The target was a peptidylprolyl isomerase from Pedobacter frigoris.

Target sequence: MDLKKAGLFAILIMALEGCIQTGYEDVSKNPIIRYVADNNGDTAIATIEMLSPATFKGVLEIRYRGAYKDSGDIRGVVRGDTMIGDYNFQHYGLPKWNRNPLALLKRGDRLIMGEGMVMYTVGIPHYNPNTPIDYDESKRFVFFKDTISAK

Starting minibinder: MDPKNLTKEKLKEALEYFLENKPDGDYDPNDPSDDSDYESTQVGKSFVPADGEEYYVELFYVKDLSSEDDDYYLYLFVYDSDGELKIYRKKL

In silico complex, binder last:
Amino acid sequence: MDLKKAGLFAILIMALEGCIQTGYEDVSKNPIIRYVADNNGDTAIATIEMLSPATFKGVLEIRYRGAYKDSGDIRGVVRGDTMIGDYNFQHYGLPKWNRNPLALLKRGDRLIMGEGMVMYTVGIPHYNPNTPIDYDESKRFVFFKDTISAK
Amino acid sequence: MDPKNLTKEKLKEALEYFLENKPDGDYDPNDPSDDSDYESTQVGKSFVPADGEEYYVELFYVKDLSSEDDDYYLYLFVYDSDGELKIYRKKL
């Protein structure tokens, strides 16, 4: 085994001792696009920054009936018309952070939030690669650009 | 207080190591193995350029709670330029 590579992993292990999970966010001057969606009385607001043609980050807030709200950050990659990554959020305003996979499909000026079969690897949720993600608009949040609030 | 996070530079080093070496082989997401208890902690996430591609990576420190030998792993979740999730691991 290469001692340099073994030393790299020893350094990573030592950096992990006593660590608390943290989110690192890059501050950027890239354009930020606000989207709004409605789905059977639930509403969602996504603010998305395209870090490059292939990567994105943003925030997503979902307001449910009865004053319940999810809020957090989204991050991922872009392939063609599909944006895929994760959503790290506080569920119903509770202090615990949750993580779910996220998929968005671009259709013109709209983004459709996908629904996929979730599986777990070492307790970390991600989409099941054997099951396609469902983008049927009749059952999903469909985000439209909010150009009126861009003023 | 925000939790600690590994630097982008260290996450890039980890990504390059896993892409080059695949020390415990590629984890196959088509054959899930989740019948063990785990304690998993995210220790970093970043956007990392490598080999002309841009990746979104997440690194997890994982303890297998079902093992008598206190087995620990690093798991790297990688979204590549094709939008596919790849999972790499290394036993510590």
């Amino acid at each position: 085994m290469d001692l340099k590579k073994a030393g790299l992993f020893a350094i990573l292990i030592m950096a992990l001792e006593g660590c608390i999970q943290t989110g690192y966010e890059d501050v950027s001057k890239n354009p930020i696009i606000r989207y709004v969606a409605d789905n059977n009385g639930d509403t969602a607001i996504a603010t998305i920054e395209m870090l490059s043609p292939a990567t994105f980050k943003g925030v997503l807030e979902i307001r449910y009936r009865g004053a319940y709200k999810d809020s957090g950050d989204i991050r991922g990659v872009v392939r063609g018309d599909t944006m895929i990554g994760d959503y790290n959020f506080q569920h119903y305003g509770l202090p615990k952070w949750n993580r779910n996979p996220l998929a968005l499909l671009k259709r013109g000026d709209r983004l459709i939030m996908g629904e996929g079969m979730v599986m777990y690897t070492v307790g970390i949720p991600h989409y099941n690669p054997n099951t396609p993600i469902d983008y049927d608009e009749s059952k999903r949040f469909v985000f439209f650009k909010d150009t009126i609030s861009a003023k | 207080m925000d939790p600690k996070n590994l630097t982008k530079e260290k996450l890039k080093e980890a990504l390059e190591y896993f892409l080059e070496n695949k020390p415990d082989g590629d984890y196959d997401p088509n054959d899930p193995s989740d019948d063990s208890d785990y304690e998993s902690t995210q220790v970093g996430k970043s956007f990392v350029p490598a080999d002309g591609e841009e990746y979104y990576v997440e690194l997890f420190y994982v303890k297998d709670l079902s093992s008598e030998d206190d087995d620990y792993y690093l798991y790297l979740f990688v979204y590549d330029s094709d939008g596919e999730l790849k999972i790499y691991r290394k036993k510590l």

All structures and effects described here were computed, with each outcome drawn from a comparison of predicted interfaces rather than from measurement.

Step 1 applied Glu13Leu + Phe77Asp + Ile87Leu to the starting binder, the initial baseline. Helical Glu13 had no lasting target contact; strand residue Phe77 lay against target Thr121 and Ile124, and Ile87 against Thr121 and His126. Predicted affinity was far lower, and the baseline stood. No reliable binding arrangement emerged. A carboxylate in a largely nonpolar contact was the likeliest cause, though it was not tested alone.

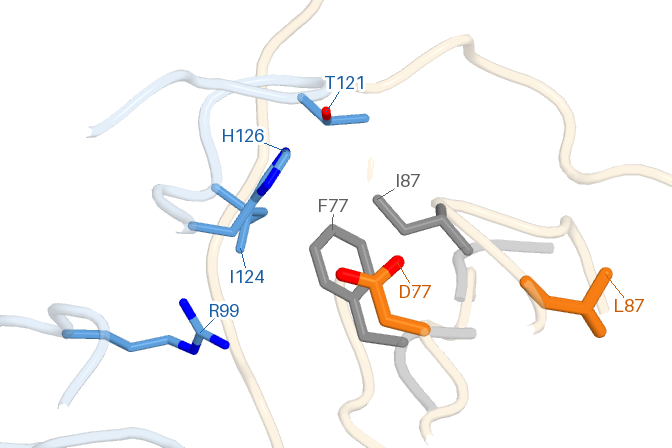
Phe77Asp and Ile87Leu overlaid on the earlier pose near target Thr121, Ile124 and His126, with old side chains gray, new ones orange and target residues blue. Throughout, dashed lines are the polar contacts of just the one model drawn; the text follows the consensus of the predictions, so the two can differ.

Step 2 was Asn5Ser + Ser40Asp + Phe47Leu. Loop residue Asn5 made no persistent contact. In the first strand, Ser40 hydrogen-bonded to the backbone of target Val122 and touched Ile124, while Phe47 covered Leu51, Thr55, Lys57 and Arg75. The variant was dropped, with much lower predicted affinity. The model could not place it confidently; charge beside Ile124 or loss of the ring may have been responsible.

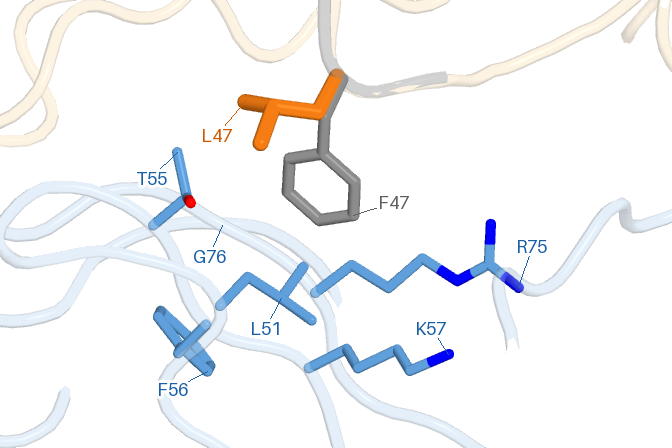
Phe47Leu superimposed on the earlier pose beside target Leu51, Thr55, Lys57 and Arg75.

Step 3 combined Ser40Thr + Gln42Glu + Lys45Asp in that strand. Ser40 bonded to target Val122, Gln42 had no steady partner, and Lys45 formed a salt bridge with target Asp73 while lying against like-charged Arg75. Predicted affinity was about the same, leaving the baseline unchanged. Thr40 kept serine's contacts and Asp45 paired with Arg75, but binder Tyr56 lost target Asp86, so gains and losses may have cancelled.

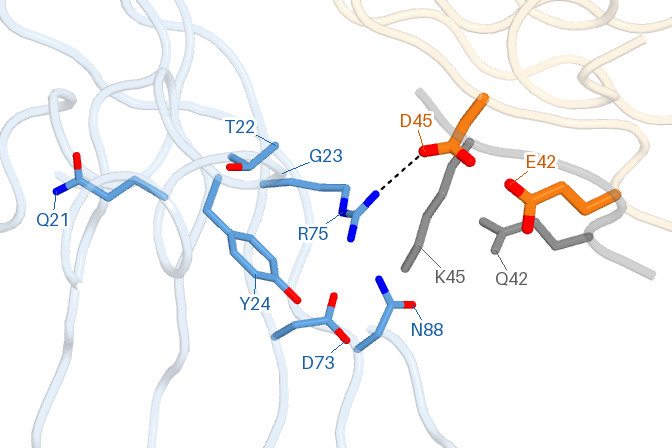
Lys45Asp and Gln42Glu with target Asp73, Arg75 and Asn88.

Step 4 tried Glu58Ala + Leu85Tyr. Glu58, in the second strand, formed a salt bridge with target Arg99 close to acidic Asp86; Leu85, in the fourth, rested on His126. Predicted affinity came out far lower, and neither substitution was kept. Tyr85 still met His126, but Ala58 scarcely reached Arg99. Losing that polar pairing was a plausible cause, even though binder Gln42 gained a hydrogen bond to Arg99.

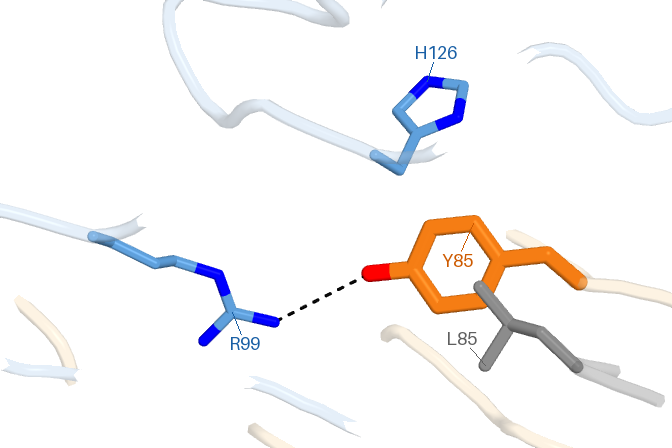
Leu85Tyr with target His126 and Arg99.

Step 5 made Leu6Met + Glu20Asp + Lys45Leu. Leu6 and Glu20 only grazed target Ala15 and Lys5, respectively, and Lys45 paired with Asp73. The baseline stayed, as predicted affinity hardly moved. Leu45 lay against Arg75, and binder Glu53 gained a salt bridge to target Arg79, perhaps offsetting the one lost.

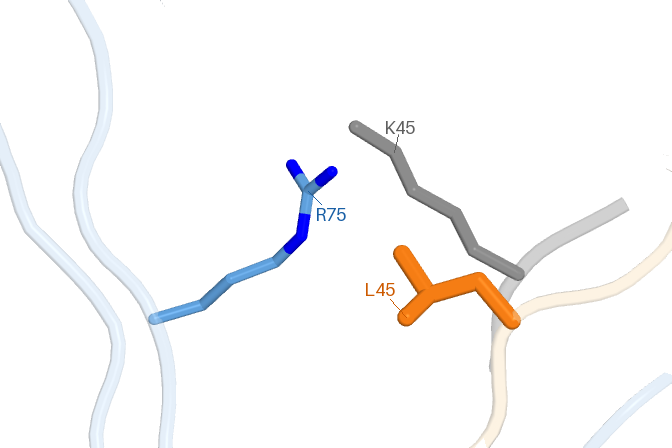
Lys45Leu beside target Arg75, with the old binder overlaid on the new pose.

Step 6 introduced Pro3Leu + Pro29Asp + Tyr56Phe. In the loops, Pro3 brushed target Ile20 and Pro29 rested on Pro129. Tyr56, in the second strand, lay across Arg75, Gly76 and Asp86, hydrogen-bonding to the last. Predicted affinity was essentially unchanged, and the variant was set aside. Asp29 left Pro129, while Phe56 kept the packing, suggesting that the hydroxyl was dispensable here.

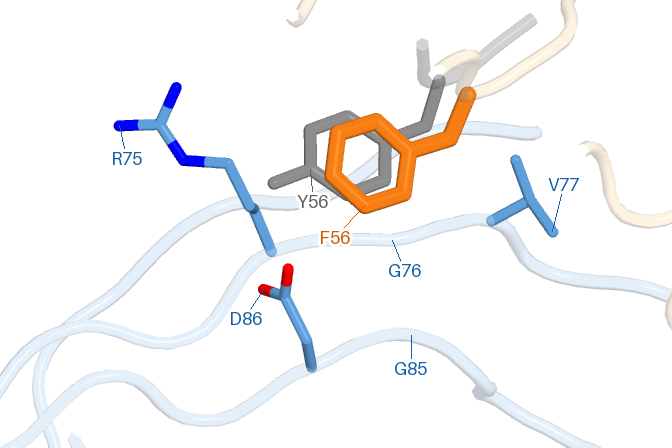
Tyr56Phe with target Arg75, Gly76 and Asp86.

Step 7 paired Ala14Ile + Lys45Gln. Helical Ala14 had no regular target contact, and Lys45 sat between target Asp73 and Arg75. Predicted affinity was similar, so the baseline remained. Gln45 hydrogen-bonded to Arg75. With acidic, nonpolar and amide replacements all tolerated, position 45 appeared permissive.

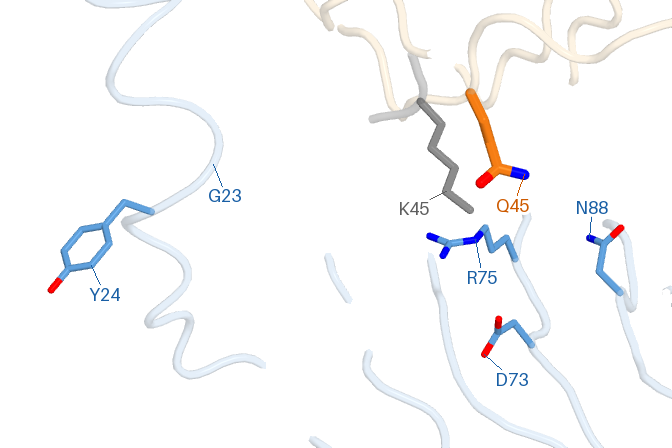
Lys45Gln with target Asp73 and Arg75.

Step 8 was Pro3Ser + Lys10Glu, at residues that only skimmed target Ile20 and Ile11, respectively. No real change in predicted affinity followed, and neither was retained. The new residues made no lasting contacts, consistent with peripheral positions.

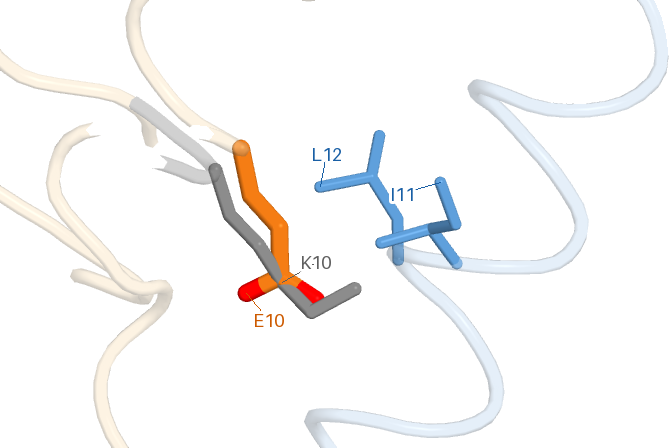
Lys10Glu near target Ile11 and Leu12.

Step 9 joined Pro3Leu + Ser40Thr. Pro3 was marginal at target Ile20, whereas Ser40 bonded to the Val122 backbone and touched Ile124. Predicted affinity was higher, and this became the baseline. Leu3 had no steady contact, Thr40 preserved both interactions, and binder Phe77 gained packing on Val122 as the pose shifted. Threonine keeps the hydroxyl and favors strands, which may have helped, but each substitution had appeared in a neutral combination, so credit was uncertain.

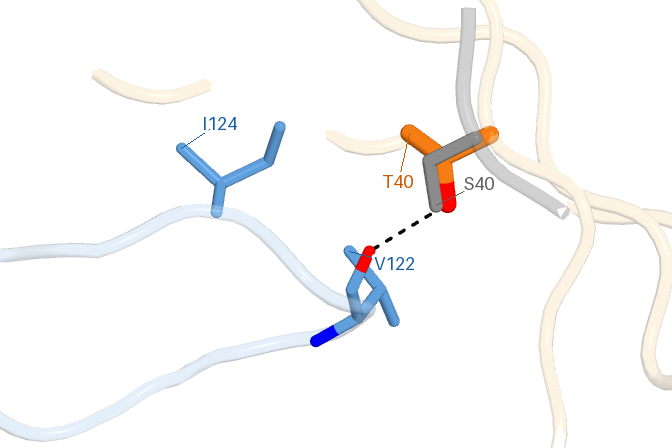
Ser40Thr with target Val122 and Ile124.

Step 10 altered the long loop with Tyr27Val + Asn30Ser + Asp31Glu. Tyr27 lay on target Thr121, Asn30 now just reached Asn130, and Asp31 had no stable partner. The result was higher predicted affinity, and all three were carried forward. Val27 largely withdrew and Ser30 settled against Pro129. Binder Ser33 and Asp35 gained hydrogen bonds to the backbones of target Val122 and Gly123, respectively, suggesting a better seating of the whole loop.

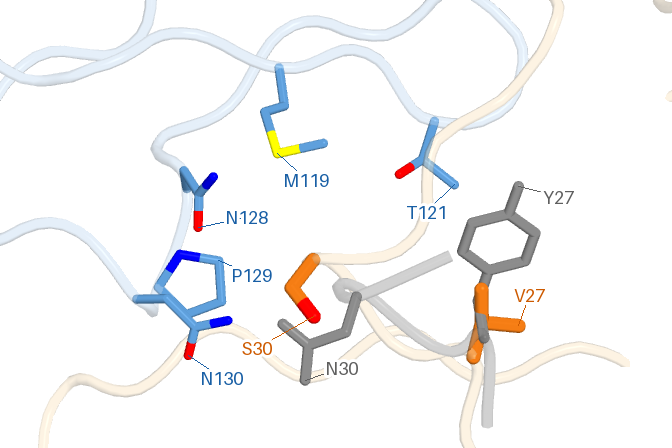
Asn30Ser and Tyr27Val with target Thr121, Pro129 and Asn130.

Step 11 tested Asp35Leu + Gly83Tyr. Loop residue Asp35 touched target Tyr120 and bonded to the Gly123 backbone; Gly83, in the fourth strand, grazed Arg79 and Ile84. Predicted affinity stayed level, and the baseline held. Leu35 kept only Tyr120, while Tyr83 spread over Ala54, Val77 and Arg79, possibly trading polar contacts for packing.

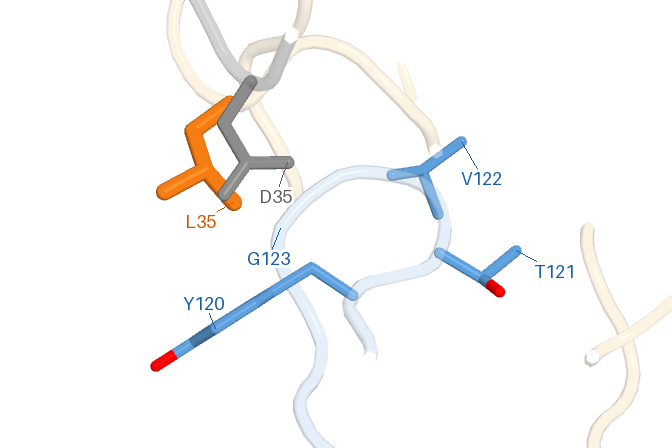
Asp35Leu with target Tyr120 and Gly123.

Step 12 made Pro29Leu + Phe47Leu. Pro29 rested on target Pro129, and Phe47 now covered Leu51, Thr55 and Gly76. This pair gave lower predicted affinity and was discarded. Leu47 kept only Thr55. Leu29 added His126, but binder Ser33 and Asp35 lost their bonds to Val122 and Gly123. A disturbed loop or reduced coverage at position 47 could explain the decline.

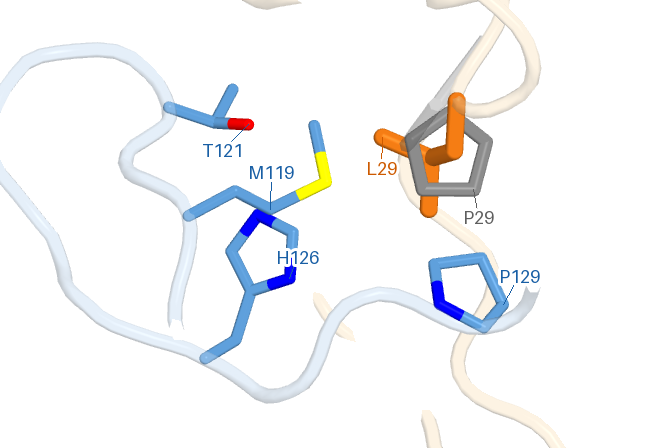
Pro29Leu near target His126 and Pro129, with the old binder superimposed on the new pose.

Step 13 combined Phe47Asn + Glu58Asn + Gly83Ala. Phe47 lay over target Leu51, Thr55 and Gly76, Glu58 paired with Arg99 beside Asp86, and Gly83 hardly reached Ile84. Predicted affinity rose higher, making this the new baseline. Asn47 touched Leu51 and Thr55 and hydrogen-bonded to Arg75 and the Gly76 backbone, which leucine's side chain could not do. Asn58 bonded to both Asp86 and Arg99, probably relieving repulsion while preserving a link that alanine had lost. Ala83 packed against Ile84. Their separate contributions were unresolved.

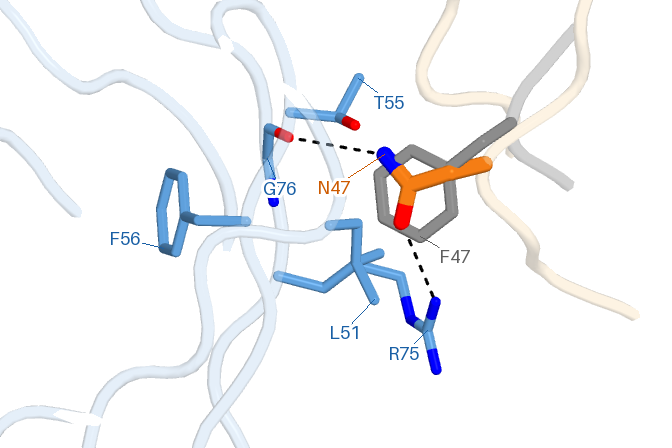
Phe47Asn with target Leu51, Thr55, Arg75 and Gly76.

Step 14 applied Tyr55Thr + Asp82His + Leu85Asn. Strand residue Tyr55 skimmed target Thr55 and Val77, loop residue Asp82 held Arg79 through a salt bridge and a backbone hydrogen bond, and Leu85 lay on His126. Predicted affinity was lower, so the baseline was retained. His82 made no lasting contact, and Asn85 left His126 to bond with Arg79, probably a poor exchange for the ion pair and packing.

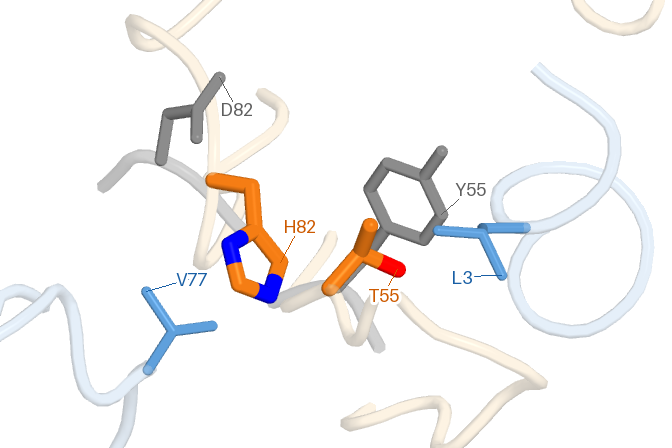
Tyr55Thr and Asp82His with target Leu3 and Val77, the old binder overlaid on the new pose.

Step 15 was Pro29Glu + Tyr38Leu + Ile87Phe. Pro29 touched target Pro129, while strand residues Tyr38 and Ile87 met Val122 and Thr121, respectively. With lower predicted affinity, the variant was not adopted. Leu38 and Phe87 kept those partners, Phe87 adding His126, but Glu29 lost contact and binder Ser33 lost its bonds to Tyr120. Proline may have supported the loop's seating from step 10 onward, although aspartate had been tolerated earlier.

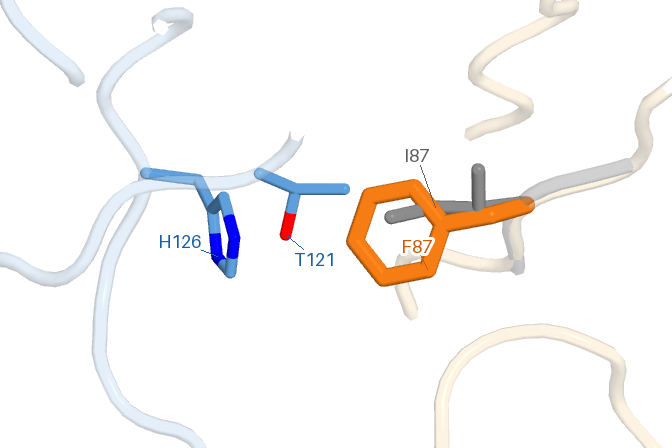
Ile87Phe with target Thr121 and His126, the old binder superimposed on the new pose.

The best design came from step 13, with far higher predicted affinity than the start and a confidently modelled interface. It carried Pro3Leu + Tyr27Val + Asn30Ser + Asp31Glu + Ser40Thr + Phe47Asn + Glu58Asn + Gly83Ala.

Final sequence: MDLKNLTKEKLKEALEYFLENKPDGDVDPSEPSDDSDYETTQVGKSNVPADGEEYYVNLFYVKDLSSEDDDYYLYLFVYDSDAELKIYRKKL

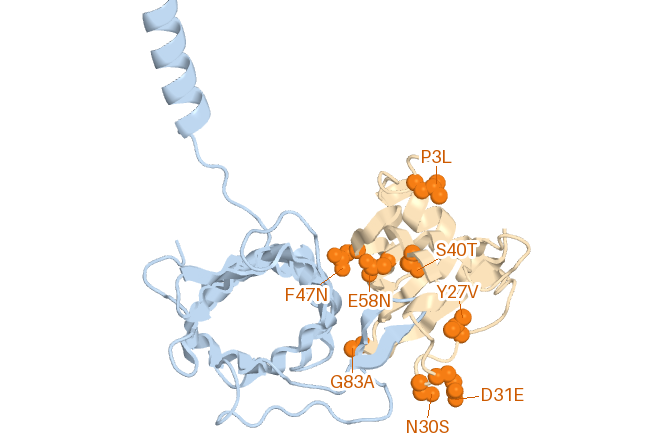
The final complex, with the target pale blue, the binder pale orange and side chains that differ from the start as orange spheres.

The predictions favored nonpolar cover for target Thr121, Val122, Ile124 and His126, supplied by binder Tyr38, Phe60, Val62, Tyr75, Phe77, Leu85 and Ile87. They also favored small polar residues bonding to the target backbone from Tyr120 to Gly123 (binder Ser33, Thr40 and the apparently replaceable Asp35), with binder Pro29 and Ser30 against target Pro129.

On the target's charged strands, the preferred binder had neutral amides at position 47, facing Arg75 and Gly76, and at 58, between Asp86 and Arg99. An aromatic ring at 56 covered Gly76, an acid at 82 met Arg79, and alanine at 83 touched Ile84. Position 45 accepted varied chemistry.

Since substitutions always came in groups, the cautions were tentative. The predictions disfavored binders with aspartate at 40 or 77, leucine at 47, alanine at 58, histidine at 82, or replacements for Leu85, Ile87 or, in the reseated loop, Pro29.